The target is a nitroreductase family deazaflavin-dependent oxidoreductase from Streptomycetaceae.

Target sequence: MPKAPNPERKYRTVTAFQRRLNAVVRRLPGQTLLETTGRVSGLPRRTPVGGRREGDSFWLVSEFGERSQYIRNIRADPRVRVRIRGRWHPGTAHLLPDDDPLARLRRLPRLNSVAVRAMGVGTGLLTVRVELEGQSRRS

Starting antibody Fv, with VH and VL each numbered sequentially: VH: EVQLQESGPGLVKPSETLSLTCTVSGDSISNSLWNWIRQPPGRALEWMGYINSEGYTTYSLSLRSRITISRDTSKNQYSLRLSSVTAADTAMYYCALTPLLSFKSIYWGQGTTVTVSS VL: DIVLTQSPSSLSASVGDRVTITCRASESDSDSGFSWHHWFQQKPGKAPKLLIYLISKLASGVPSRFSGSGSGTDFTLTISSLQPEDFATYYCQQTRGPLTTFGQGTKLEIK

Predicted structure:
């Protein structure tokens, strides 16, 4: 019988790997970056993220949810910027614990959603919507 | 709506600690950055620091060795302590809230003057 | 530390004039997406009021005669047609955690 994965060991192993990968991926010119304010330092922190812009919103699923440093930063200050195809867009991040993150992942780019599912299953996925500044208003 | 009021002694002796409290009334203040900003007479505004909704503080580099900002969410209050004051700390002191869910607004107190003098 | 230098330090103008105030940062972030630039108005005896956030966006309730622009180290505030209520001191601000600073101010007086 295959044993169930140890969630804490998986989290530690995947997080260590992700930190090494993020150092390289952050330099790629087409990579989407999420900039949050460090909740301790007050300085900008930039994290590669997968996701998709839909209208005035940018959608992503955090693979580690509340354990993720950028989610903790958003909770302290939800004002963020997202770099989409080389352009920075300021916005407000909304944490959506009531959204179904697996359903959300099916609507995101396949490579990113497969990577998030492989890394995040059993660790508490969390949907994030960034409301981009400049959204049209309707009366 | 949201109202802020600074309170505390208007006169502080040199080398002592300046201590102010900001009382916040009205809606939806827990999701804000809670700032202190000062303005010496006839001079520019100086941002001093803030405390965020998680209790983390960020202080200006020039003041970080002397400043403490803390809050009491049960009373909708936050405070400023500035140690070892000199005449250069004489200023109008403002509290200000920066709402975290909007870029468009900042709420300011009316300000209170603190004079550092023997 | 980042120093914000405003120019001019003061000016006189008449109702109806177009006015431009500049703000220059002593350094630019090597990644320009990192700094946040704002403008404030302050009338004598009053707390400052946010006018422009994120370089060019109007704060709540601010009339459209105010506009902001800039990039890198150079930012401007423009008032297209001065009104009597616009005579005040104007401050630029750059927010960057512990490096958050205000400019020295520009006093706009009636001629």

All structures are computed, and the effect of each substitution is inferred from prediction rather than measured.

In round 1, the variant carrying VH Phe103Asn and VL Asp31Ile shows poorer predicted binding than the starting design. Phe103, in CDR-H3, rests against target Arg79, Gly91 and Glu133, while Asp31, in CDR-L1, forms a salt bridge with target Arg46. The variant cannot be placed reliably, and either the lost ring or the lost charge could be responsible.

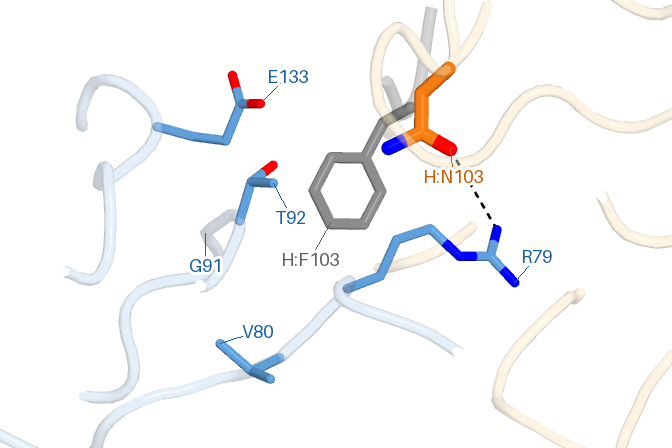
VH Phe103Asn near target Arg79, Gly91 and Glu133, with the old side chain gray, the new one orange and target residues blue. In every panel, a dashed line is a polar contact in that particular model; the description keeps to bonds found in a majority of the models.

In round 2, VL Pro98Thr renders the binder more potent in the prediction. The CDR-L3 proline only grazes target Ser41, whereas threonine settles against target Gly42 and hydrogen-bonds to its backbone. Unlike proline, threonine offers an amide hydrogen and a hydroxyl, which probably suit this exposed main chain. The variant becomes the running best.

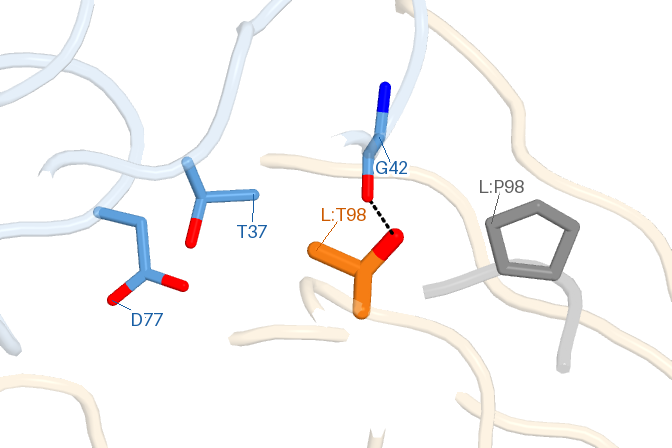
VL Pro98Thr near target Thr37 and Gly42, with the old binder laid onto the new pose.

In round 3, the variant with VL Ser32Gly and Trp36Tyr is predicted to bind far less tightly than the running best. In CDR-L1, Ser32 has no stable contact, but Trp36 lies across target Arg79, Val80 and Arg81. No dependable pose emerges. Tyrosine may cover this strand less well, although glycine could also loosen the loop.

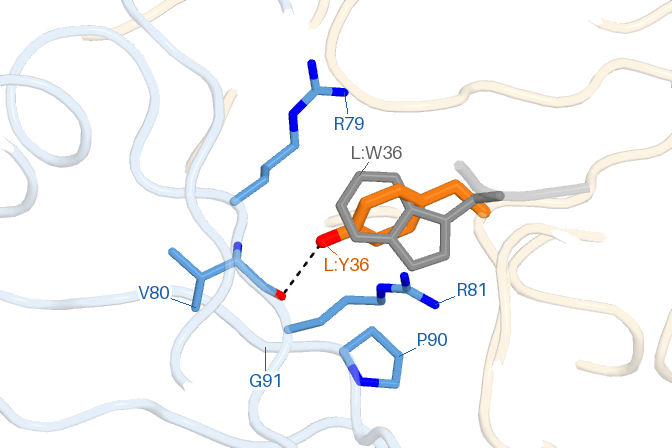
VL Trp36Tyr beside target Arg79, Val80, Arg81 and Pro90.

In round 4, predicted affinity improves after VH Glu54Leu and Phe103Leu. Leu54, in CDR-H2, meets the target's helical Ala76 as glutamate did, and Leu103 keeps the phenylalanine's partners. Contact with target Asp77 passes from VH Leu100 to VH Leu33. Removing an acid near Asp77 may help, but the contacts do not single out either substitution. Both are carried forward.

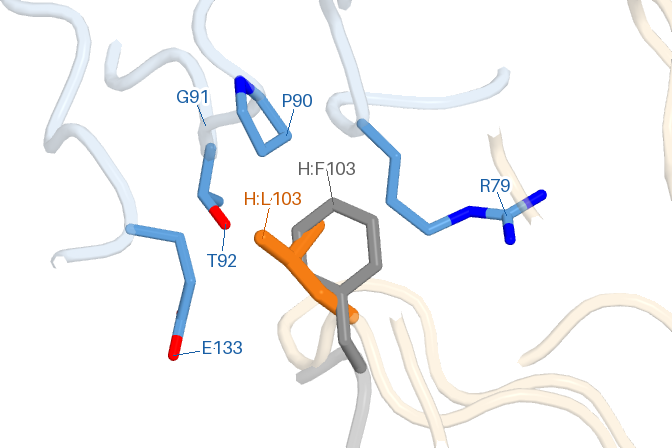
VH Phe103Leu beside target Arg79, Gly91 and Glu133.

In round 5, once VH Leu101Ile is in the sequence, computed affinity is much lower. The CDR-H3 leucine only brushes target Pro78 and Thr92, and isoleucine loses even that. VH Leu33, Ser53 and Tyr56 also let go of target Asp77, Ala76 and Arg39, respectively. Branching closer to the backbone may alter the loop and how VH sits.

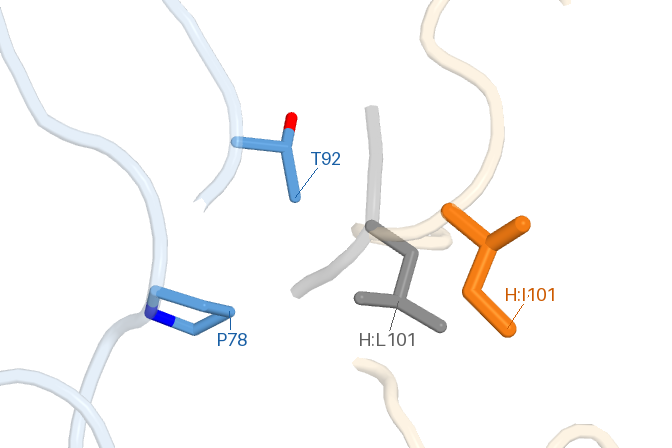
VH Leu101Ile near target Pro78 and Thr92.

All told, the VH Leu101Gln variant of round 6 is expected to bind far more weakly. Glutamine makes no lasting contact. VH Leu100 regains target Asp77, but the hydrogen bond from VH Ser53 to target Ala76 and the salt bridge from VL Asp31 to target Arg83 disappear. A flexible amide seems a poor substitute for a hydrophobic group here.

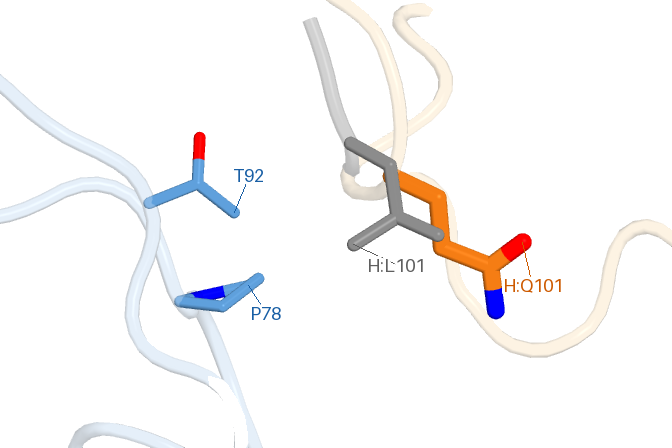
VH Leu101Gln near target Pro78 and Thr92.

In round 7, the variant combining VH Leu101Ile with VL Leu99Thr shows much poorer predicted binding. VL Leu99, in CDR-L3, skims target Gly42 and Leu43, and the variant has no trustworthy pose. Since Ile101 is already damaging alone, little can be inferred about Thr99.

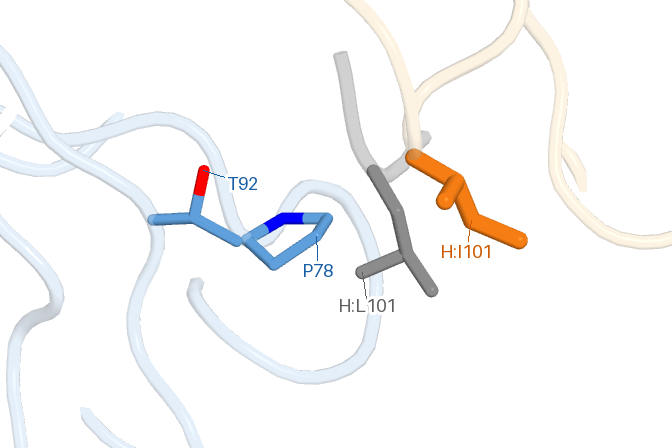
VH Leu101Ile beside target Pro78 and Thr92.

In round 8, VH Thr58Phe, VH Leu100Asp and VL Thr98Ile render the modelled binder far less potent. Beforehand, VH Thr58 lightly touches target Val40 to Gly42, VH Leu100 leans on target Pro78, and VL Thr98 bonds to Gly42. The new pose is uncertain. Added bulk, an acid near target Asp77 and a lost hydroxyl are all plausible causes.

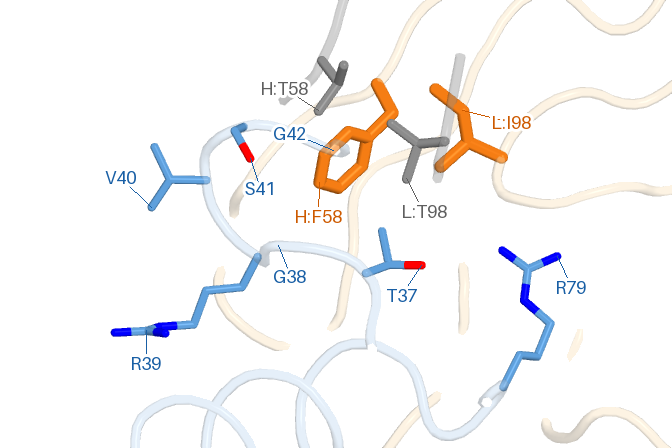
VH Thr58Phe and VL Thr98Ile around target Thr37 to Gly42.

In round 9, the variant with VL Asp31Leu, Phe34Arg and Leu99Pro is predicted to bind much less tightly than the running best. Asp31 pairs with target Arg46 and Arg83, while Phe34 contacts target Pro90 and makes a backbone hydrogen bond to Arg81. The variant's placement is unreliable. Making CDR-L1 more positive probably disfavors these arginines, and proline may distort CDR-L3 at the lightly engaged position 99.

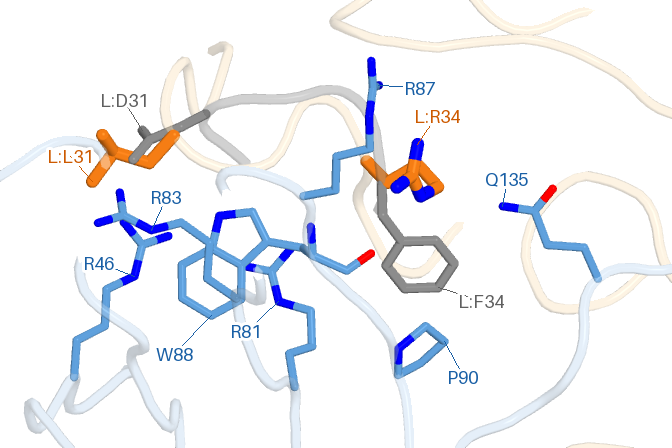
VL Phe34Arg and Asp31Leu near target Arg46, Arg81 and Arg83, with the variant laid onto the earlier pose.

In round 10, computed affinity rises after VH Leu101Tyr and VL Ser35Asp. Tyrosine lies against target Pro78 and reaches His94, and aspartate turns a glancing contact with target Arg81 into a salt bridge. VH Tyr50 also gains a hydrogen bond to target Asp77, and VH Leu103 reaches target Thr92. Both the ring and the acid appear well matched, though their contributions cannot be separated. This becomes the running best.

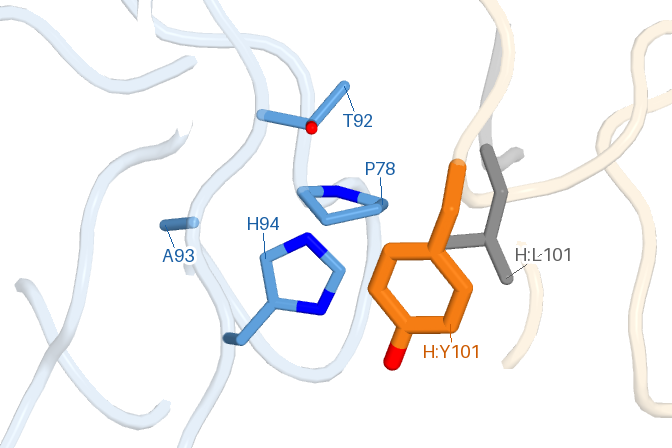
VH Leu101Tyr beside target Pro78, Thr92 and His94.

In round 11, once VH Tyr101Trp, VL Leu54Phe and VL Gly97Tyr are present, expected affinity is far lower. Each enlarges a residue at the interface: Tyr101 by target Pro78 and His94, Leu54 of CDR-L2 by target Pro90 and Glu133, and Gly97 of CDR-L3 just within reach of target Thr37 and Gly42 to Pro44. Crowding is plausible, but there is no reliable pose to confirm it.

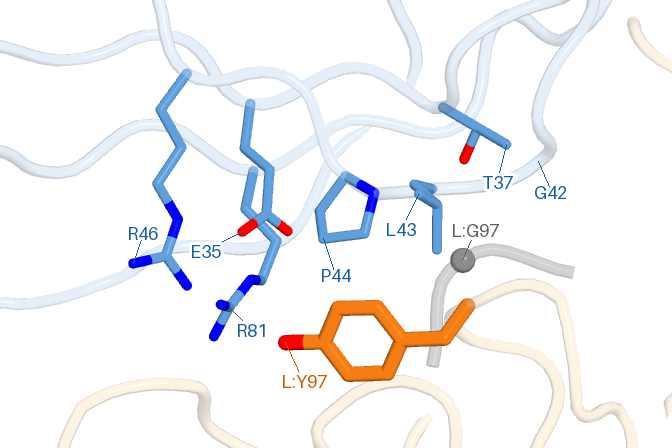
VL Gly97Tyr near target Thr37, Gly42, Leu43 and Pro44.

Overall, the round 12 variant, with VL Asp31Gly, Phe34Leu and Lys57His, is predicted to bind more weakly. In CDR-L2, His57 trades lysine's contact with target Glu133 for contact with Gln135 and a hydrogen bond to the Gly134 backbone. Gly31 loses the salt bridge to target Arg46, Leu34 loses a faint contact with target Arg81, and VH Leu33 and Ser53 give up contacts too. These losses seem to outweigh the gains.

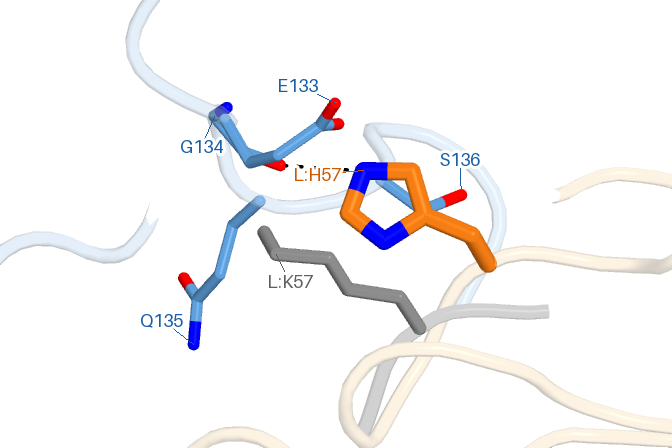
VL Lys57His beside target Glu133, Gly134 and Gln135.

In round 13, the variant with VL Asp31Asn, Gly33Arg and Leu54Phe shows far poorer predicted binding, with no well-defined pose. Asparagine cannot keep the salt bridge to target Arg46, and arginine adds positive charge where glycine just reaches target Arg81. Charge mismatch is a likely factor, though the larger ring near target Pro90 may contribute.

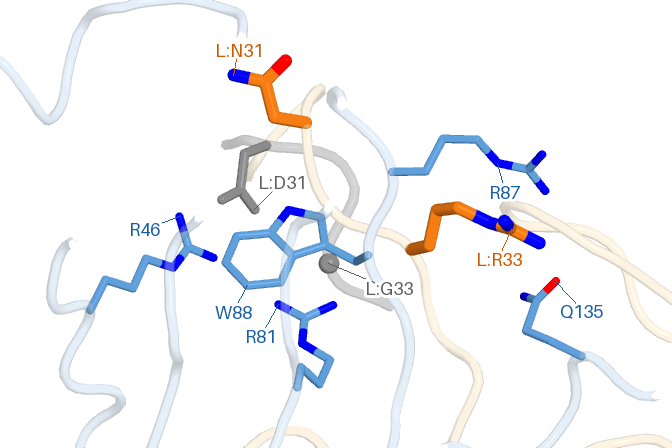
VL Asp31Asn and Gly33Arg near target Arg46 and Arg81.

In round 14, VL Asp29Asn and Asp31Ile render the binder much less potent in the model. Each aspartate pairs with target Arg46. Afterwards, Asn29 has no stable partner, Ile31 only grazes target Arg46 and Trp88, and VH loses contacts with target Ala76, Arg79 and Gly91 while gaining Thr92. The acidity of CDR-L1 thus appears to help seat the whole Fv.

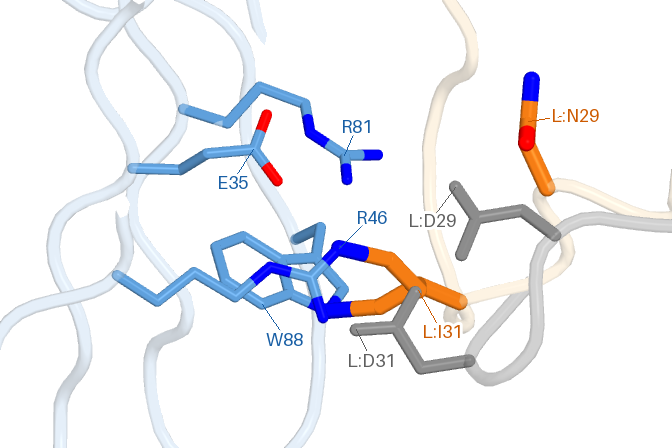
VL Asp31Ile and Asp29Asn near target Arg46, Arg81 and Trp88.

In round 15, the variant with VH Thr58Ser, Thr98Lys and Leu103Pro is predicted to bind more tightly than the running best. Neither Ser58 nor Lys98 holds a contact, and Pro103 retains only a slight touch on target Glu133. VH Leu100 takes over target Asp77 and Arg79 from VH Leu33, VH Tyr101 adds target Thr92, and VH Tyr50 loses its hydrogen bond. The new residues' own contacts do not explain the gain, though proline may favorably reshape CDR-H3. All three are carried forward.

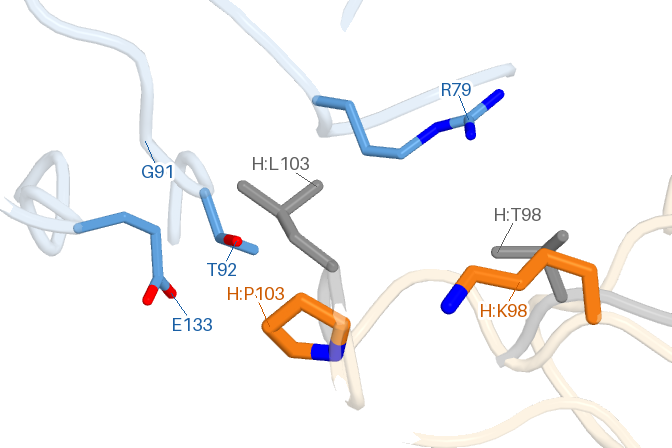
VH Leu103Pro and Thr98Lys, shown with target Arg79, Gly91, Thr92 and Glu133.

In round 16, predicted affinity falls sharply after VH Tyr56Gly, VH Tyr101Leu and VL Leu54Ala. These shrink the side chains that meet target Arg39, the patch of Pro78, Thr92 and His94, and Pro90 with Glu133, respectively. No convincing pose remains, plausibly because so much contact surface is removed at once.

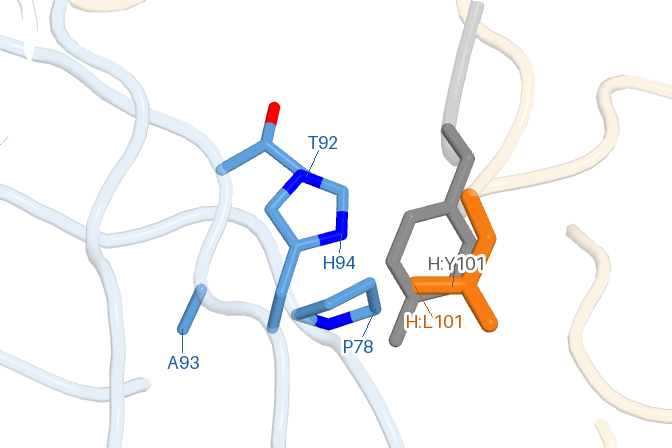
VH Tyr101Leu beside target Pro78, Thr92 and His94.

In round 17, once VL Ser56Asn is in the sequence, computed affinity is essentially unchanged. Neither residue at this CDR-L2 position engages the target consistently, and serine is kept.

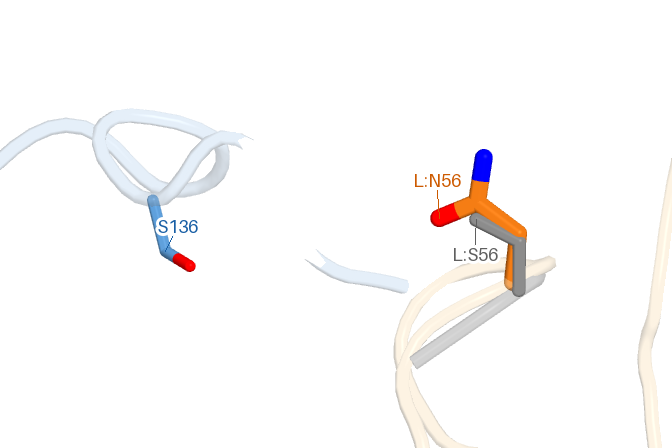
VL Ser56Asn near target Ser136.

The best design overall comes from round 15. It carries VH Glu54Leu, Thr58Ser, Thr98Lys, Leu101Tyr and Phe103Pro with VL Ser35Asp and Pro98Thr, has a confidently modelled interface, and is predicted to bind far better than the start.

Final sequence: VH: EVQLQESGPGLVKPSETLSLTCTVSGDSISNSLWNWIRQPPGRALEWMGYINSLGYTSYSLSLRSRITISRDTSKNQYSLRLSSVTAADTAMYYCALKPLYSPKSIYWGQGTTVTVSS VL: DIVLTQSPSSLSASVGDRVTITCRASESDSDSGFDWHHWFQQKPGKAPKLLIYLISKLASGVPSRFSGSGSGTDFTLTISSLQPEDFATYYCQQTRGTLTTFGQGTKLEIK

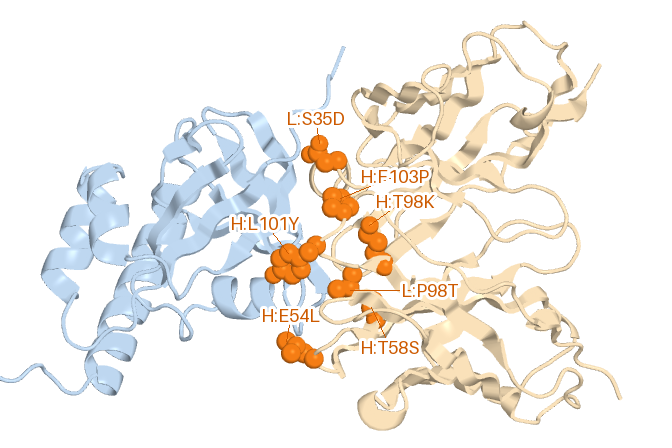
The final complex, with the target pale blue, the binder pale orange and side chains that differ from the start as orange spheres.

Against this target, the predictions favor an acidic CDR-L1, with VL Asp31 pairing with target Arg46 and Arg81, and VL Asp35 with Arg81. Every variant that replaces Asp31 fares worse, although none changes it alone. They also favor broad VL Trp36 over target Arg79 to Arg81 and Pro90, medium-sized VL Leu54 against Pro90, VL Lys57 beside target Glu133, and a hydrogen-bonding VL Thr98 at target Gly42.

In VH, the favored side chains are hydrophobic or aromatic: Leu54 at target Arg75 and Ala76, Tyr56 at Arg39, Leu100 at Asp77 to Arg79, and Tyr101 at Pro78, Thr92 and His94. VH position 103 accommodates leucine or proline and need not contact much. The clearest substitutions to avoid are isoleucine and glutamine at VH 101. With less certainty, since the changes come in combination, the predictions disfavor neutralizing CDR-L1 or adding arginine to it, enlarging VL 54, VL 97 or VH 58, and trimming the large side chains that carry the interface.